Mutations in a nanobody directed at a Desulfovibrio redox-active protein

The target was a redox-active protein from Desulfovibrio, with the sequence: MDAHQETDRRIAEMVRACYWDRDINCARTTLYCMSRLFDLPLDPQLDRAAIGLNGAGRMGCQCGLLEGALLFLGIHASFLGKTEKEVCAVCGRYTAAFQKHFGGIDCRVLRPGGFQKSDPPHLCEGLTVEAVRLLHDFVAALR

The starting nanobody, numbered sequentially along the chain rather than by an antibody scheme, was: QVQLQESGGGLVQAGGSLRLSCAASGNTSSIIMMGWYRQAPGKEREFVAAIDNDGNTNYADSVKGRFTISRDNAKNTVYLQMNSLKPEDTAVYYCASFGVAYWGQGTQVTVSS

Structure prediction before any mutation:
Amino acid sequence: MDAHQETDRRIAEMVRACYWDRDINCARTTLYCMSRLFDLPLDPQLDRAAIGLNGAGRMGCQCGLLEGALLFLGIHASFLGKTEKEVCAVCGRYTAAFQKHFGGIDCRVLRPGGFQKSDPPHLCEGLTVEAVRLLHDFVAALR
Amino acid sequence: QVQLQESGGGLVQAGGSLRLSCAASGNTSSIIMMGWYRQAPGKEREFVAAIDNDGNTNYADSVKGRFTISRDNAKNTVYLQMNSLKPEDTAVYYCASFGVAYWGQGTQVTVSS
């Protein structure tokens, strides 16, 4: 198993545990996965702050996979010594990459009808795995 | 861009079976899951079933045990086998994609009593 396949397997396992064992949203899942992958401990207040970042309280707006990524990038890029302007630029570049890869940044674009009443829980599990992988690769190349 | 094309709808008596197909074409690389929604006249569109690229499935409670979703990766096609059909299954069935949200044009399923 090469390192790429092992990273994919780890991400899928963590995402599944976040969704089915812990029942937490996509932004919190993103933060957890990236915290584990890069050994950056998650402050409990950050985790709580991310609770509403699931398409703006499930309104189908900006995707929690992007919101969680921006939170992580703010912390990680600052840890690397980047200025506020540099951190914002990194976040903008990631947003552009996210949009290019997925075709949009809002839940209503990424999943049919956004959050429909009849949707079963955690339909975005596969999307989450893909998004965390994209973010992982982006952060790994960030130097 | 992605195009989703449904087929297989029609008229069937209660208790009967139908098999729906949805073929995806175009830039399908961003699709992580495909599935089916349905909409009866005057009602909201509702989730029916979905299958991801790894074969994991989800079903609405109302169809579980009667409907089976499957896929053929070589053809970028998903299938919905609908057994033990009831009049309340009457609806337009829409194929949909996740990862990048596209909709098919819909195929009518009518279940007569």

All structures and effects on binding were predicted by computer, and none was measured.

The first mutant carried S97F in CDR3. Computed against the starting design, its parent, the mutation was negative for binding. The serine had only grazed target P112, and with phenylalanine the complex could no longer be modelled reliably. A large ring may have been hard to accommodate at the base of the loop.

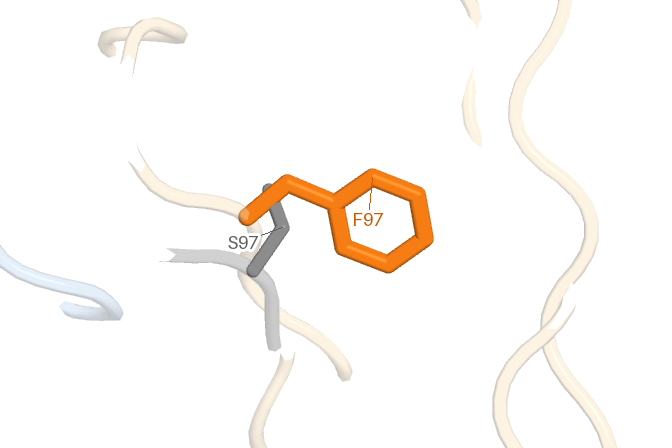
Close-up of S97F, with the old side chain gray and the new one orange; target residues, blue in these views, lie too far away to be drawn here. These views use one predicted model apiece and draw its polar contacts as dashes; the text counts only contacts that most of the models share.

Together, S97V and V100Y were predicted to render the binder less potent than the parent. Binder S97 had lain at the edge of target P112, and V100 had brushed target F102, V109 and L110. Both replacements added bulk to CDR3, but no dependable pose emerged to show whether either caused crowding.

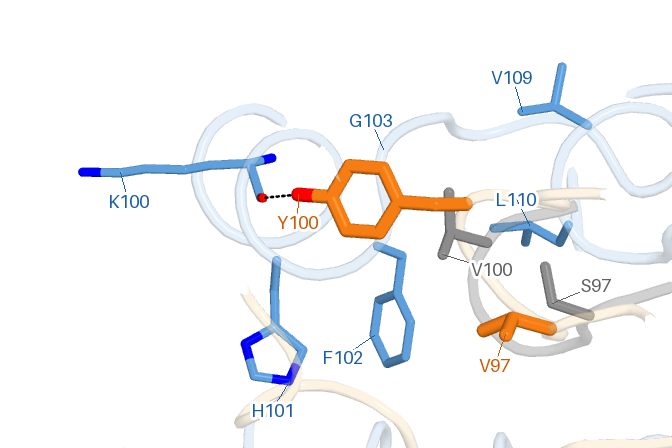
Close-up of S97V and V100Y with target K100, H101, F102, G103, V109 and L110.

Under G99L and V100I, the modelled interface became far weaker. In the parent, G99 had formed a main-chain hydrogen bond with target L110, while V100 made only glancing contact. The mutant's placement was uncertain. Glycine permits close approach and unusual backbone angles, so its loss was a plausible cause, although the two mutations could not be separated.

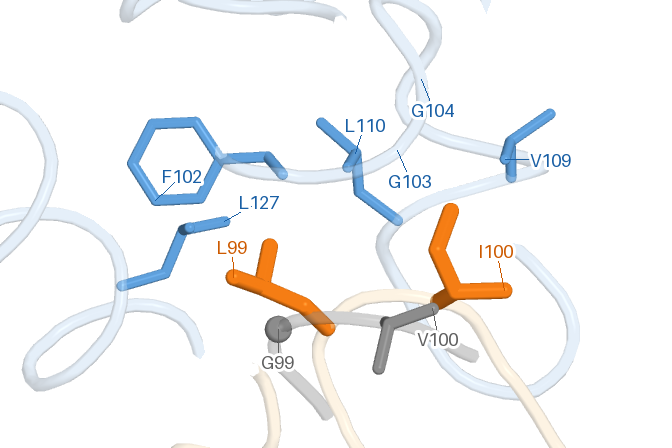
Close-up of G99L and V100I with target F102, G103, G104, V109, L110 and L127.

The computed effect of G99Q alone was strongly negative for binding, and again no trustworthy pose remained. Both a polar and a hydrophobic replacement had now accompanied a large loss. This suggested that the backbone pairing with target L110 depended on having no side chain at binder position 99.

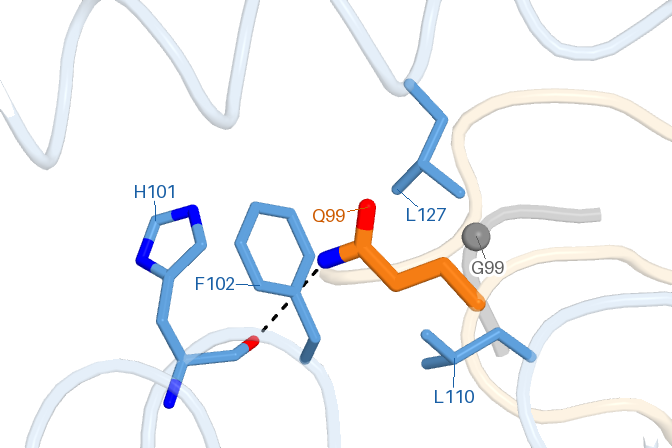
Close-up of G99Q with target H101, F102, L110 and L127.

A96M was expected to make the binder less potent than the parent. The alanine's methyl group had rested against target P112, whereas the methionine mutant could not be placed with confidence. Both residues are nonpolar, so the likelier difficulty was fitting a long side chain beside the proline.

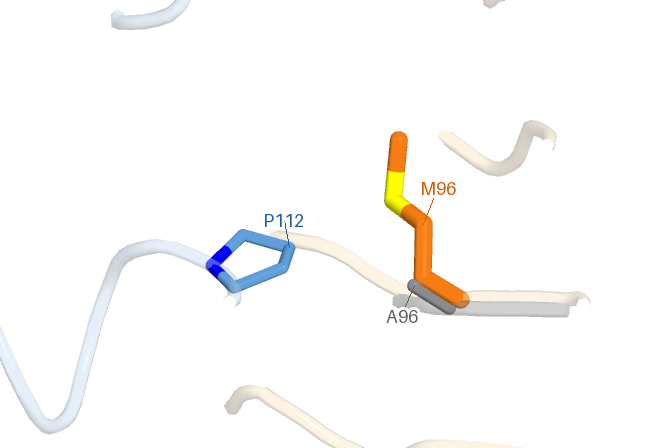
Close-up of A96M with target P112.

With F98I, the predicted interface weakened greatly. The binder's phenylalanine had lain against target R111, P112 and L123, and the isoleucine mutant had no well-defined binding mode. Aromatic faces pack well against proline and arginine, and a shorter, branched side chain probably could not span the same surface.

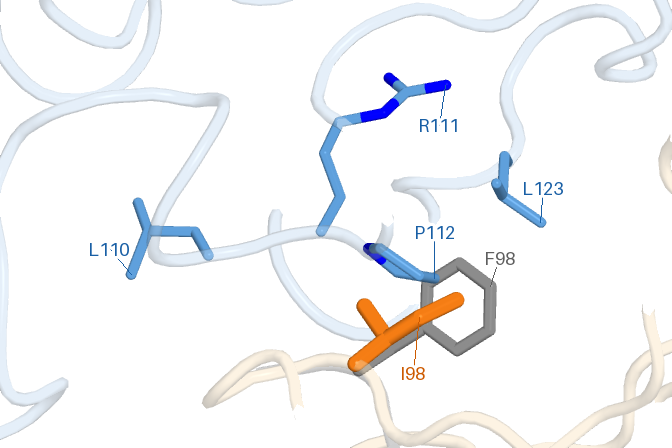
Close-up of F98I with target L110, R111, P112 and L123.

The pair S30G and A101K was computed to be strongly negative for binding. Binder S30 had hydrogen-bonded to the backbone of target H101, while A101 had paired its main chain with target V109 and nestled against R111 and P112. The mutant yielded no reliable complex. Glycine removed a hydroxyl and lysine brought a long, positive side chain near an arginine, so either could have been responsible.

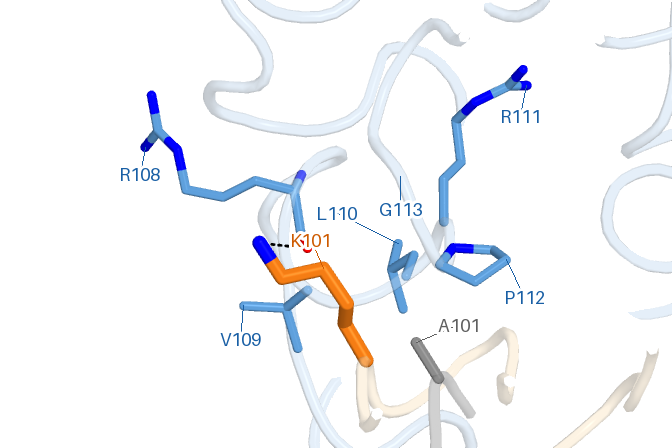
Close-up of A101K, from the mutant that also carried S30G, with target R108 through G113.

I32V and M33Q, both in CDR1, were predicted to render the binder more potent. The isoleucine had packed against target L127, and the smaller valine reached G126 and E130 as well. At binder position 33, the methionine's packing on target L123 gave way to a hydrogen bond from glutamine to that residue's backbone. The loop seemed to sit more closely against the target helix, though neither mutation could be credited alone. This mutant became the parent.

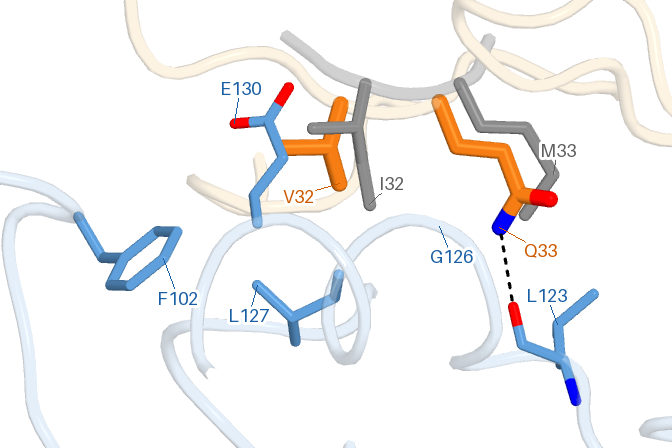
Close-up of I32V and M33Q with target F102, L123, G126, L127 and E130.

Under A101S, the modelled interface became stronger. The serine kept the main-chain hydrogen bond to target V109 and now packed against that residue instead of R111 and P112. Elsewhere, binder V32 traded contact with target G126 for F102. These shifts did not clearly explain the gain, although a small hydroxyl-bearing side chain may suit a site lined by exposed backbone. A101S was carried forward.

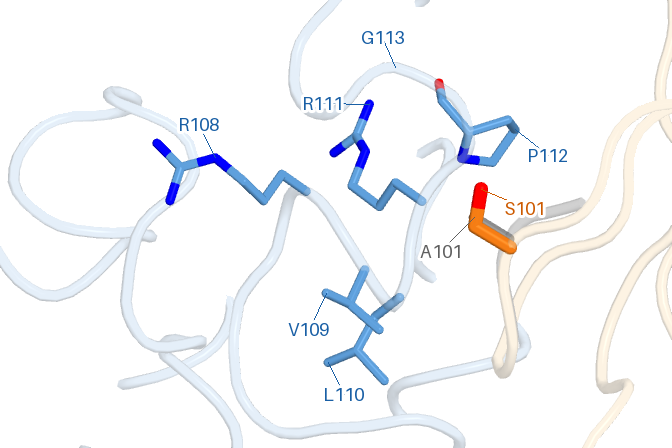
Close-up of A101S with target R108, V109, L110, R111, P112 and G113.

Computed against this new parent, F98W was flat for binding. Tryptophan covered target R111, P112 and L123 as phenylalanine had, while binder S30 lost its hydrogen bond to the backbone of target H101. Taken with F98I, this implied that an aromatic ring mattered more than its exact size. The parent was retained.

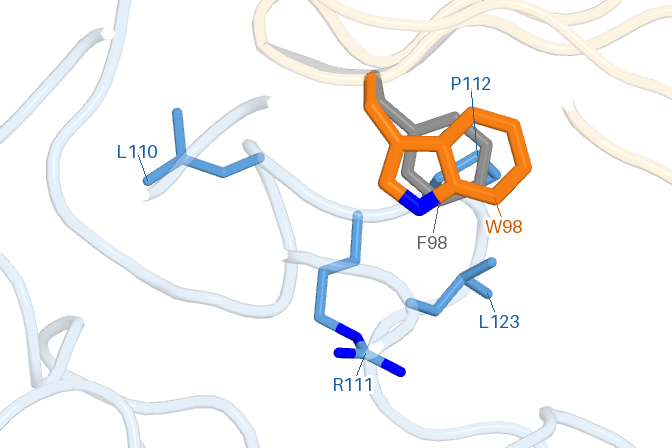
Close-up of F98W with target L110, R111, P112 and L123.

A50N with V100Y was expected to leave the binder about as potent as the parent. The alanine had scarcely reached target L123, whereas asparagine hydrogen-bonded to its backbone. The valine had touched target G103, and tyrosine extended the packing to K100 and F102, with hydrogen bonds to the backbone of both. Binder Q33 also gained contacts along the target helix. However, binder S30 lost its hold on target H101 and F102, and binder Y37 parted from target Q116. Gains and losses apparently cancelled, and neither mutation was kept. The tolerance of tyrosine here hinted that S97V had been the greater burden in the earlier pair, although the parents differed.

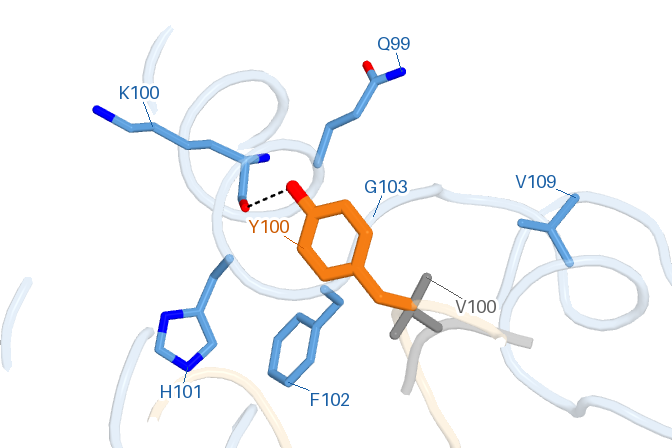
Close-up of V100Y, from the mutant that also carried A50N, with target Q99 through G103 and V109.

Under N58H and F98W together, the predicted interface grew stronger. In CDR2, the asparagine had packed on target P120, whereas histidine lay against target W20 and L123, a surface well suited to a flat ring. Binder W98 kept the phenylalanine's partners. Because F98W alone had been neutral in the same parent, the gain probably came from N58H, though cooperation between them was not excluded. Both mutations were carried forward.

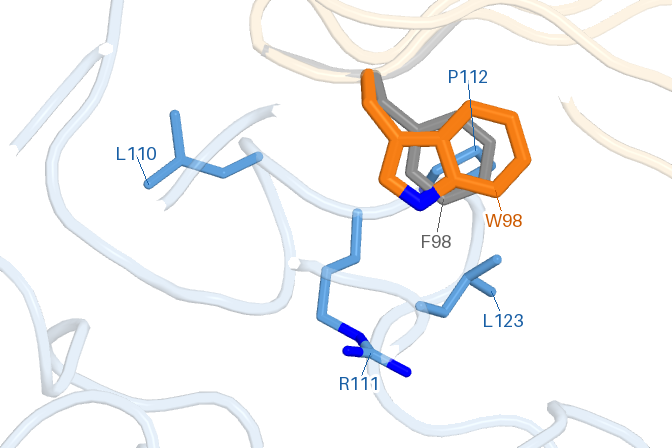
Close-up of F98W, from the mutant that also carried N58H, with target L110, R111, P112 and L123.

The computed effect of A50S and S97G was negative for binding. Before and after, these positions only skimmed target L123 and P112, respectively, and the real changes lay elsewhere. Binder Y37 lost its hydrogen bond to target D119 and its packing on Q116, engaging G113 instead, and binder F47 lost its backbone hydrogen bond to target S118. A new bond from binder Q33 to the backbone of target G126 evidently did not compensate. Glycine may have loosened the base of CDR3, but the local contacts did not settle the cause.

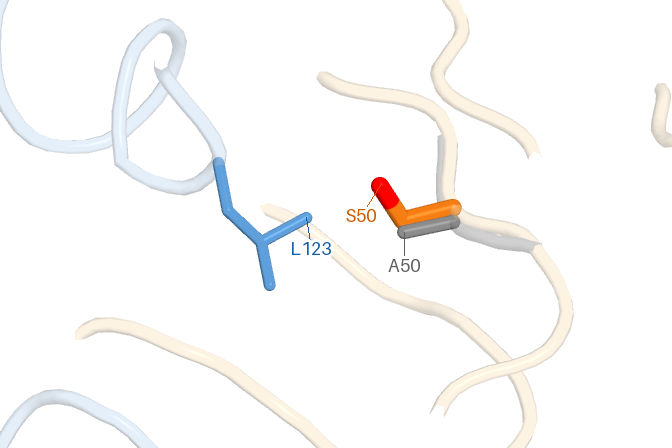
Close-up of A50S, from the mutant that also carried S97G, with target L123.

Q33R and N53Q were predicted to render the binder far less potent. Binder Q33 had hydrogen-bonded to the backbone of target L123, while N53 had been only marginally in contact with target E130. The mutant had no convincing pose. Arginine may have been too long for the glutamine's place, despite the acidic residues nearby, but its effect was not isolated.

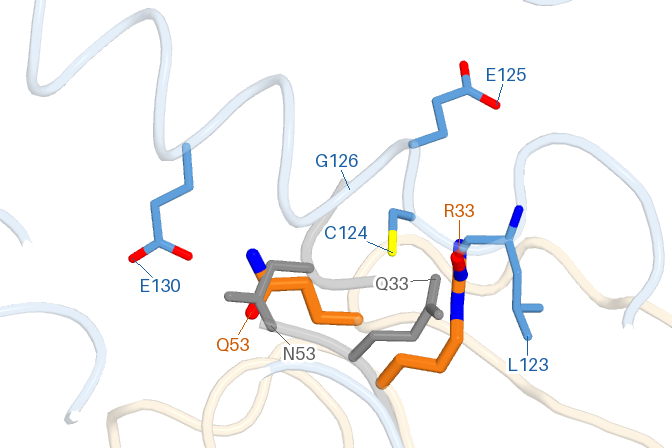
Close-up of Q33R and N53Q with target L123, C124, E125, G126 and E130.

Under D52E and N56L, the modelled interface became far weaker. The aspartate had packed on target G126, whereas the longer glutamate brought its negative charge close to target E125. Leucine still touched E125 but could not make the asparagine's hydrogen bond to it. Binder D54 also lost its salt bridge with target R133, and binder V32 its contact with target F102, while binder Y37 gained only some packing on target D119. Charge repulsion and the loss of polar partners probably acted together, and the parent was retained.

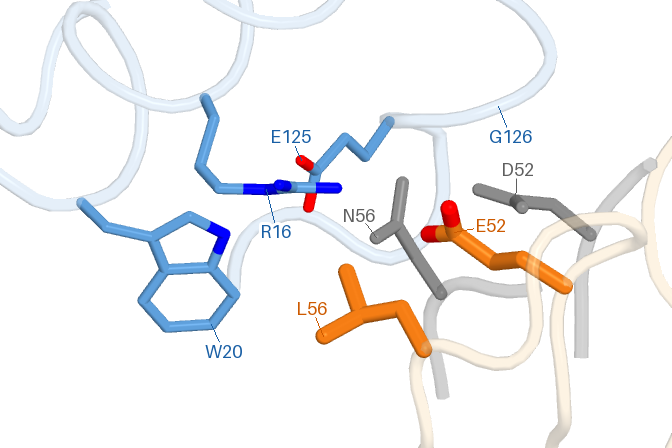
Close-up of D52E and N56L with target R16, W20, E125 and G126.

The best design overall combined I32V, M33Q, N58H, F98W and A101S. It was predicted to bind far better than the starting nanobody, with moderate confidence in the modelled interface. Its sequence was: QVQLQESGGGLVQAGGSLRLSCAASGNTSSIVQMGWYRQAPGKEREFVAAIDNDGNTHYADSVKGRFTISRDNAKNTVYLQMNSLKPEDTAVYYCASWGVSYWGQGTQVTVSS

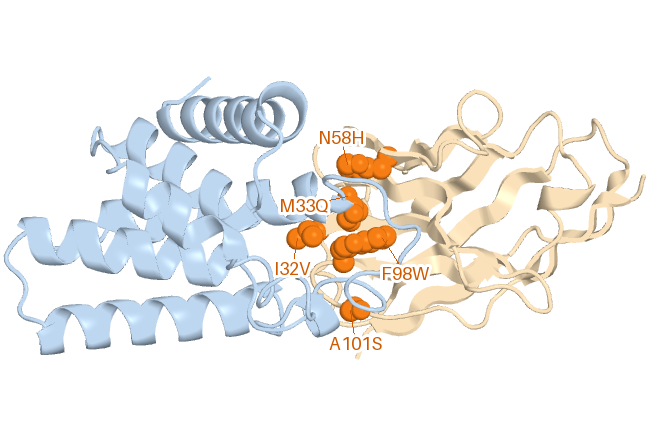
The final complex, with the target pale blue, the binder pale orange and the side chains that differ from the start shown as orange spheres.

The predictions favored a closely fitted CDR3 against target residues V109 to P112. An aromatic ring at binder position 98 covered target R111, P112 and L123, with small residues around it: alanine at 96, serine at 97, glycine at 99 and serine at 101. Binder G99 and S101 paired with the target's main chain, and in the final model S101 also hydrogen-bonded to the backbone of target V109 and R111. Position 100 appeared more permissive. In the binder's framework, Y37 and F47 held the target loop from Q116 to P120, and W103 rested on target P112.

Along the target helix from L123 to R133, the predictions favored a compact hydrophobic residue at binder position 32 paired with glutamine at 33, and a ring at 58 against target W20 and L123. They also favored keeping binder N56 as a hydrogen-bond partner for target E125 and binder D54 opposite target R133. The changes to avoid were added bulk at 96 or 97, any side chain at 99 and loss of the ring at 98. Less certainly, since these were tried only in pairs, the predictions disfavored glycine at 97, long positive side chains at 33 or 101, and a negative charge reaching toward target E125.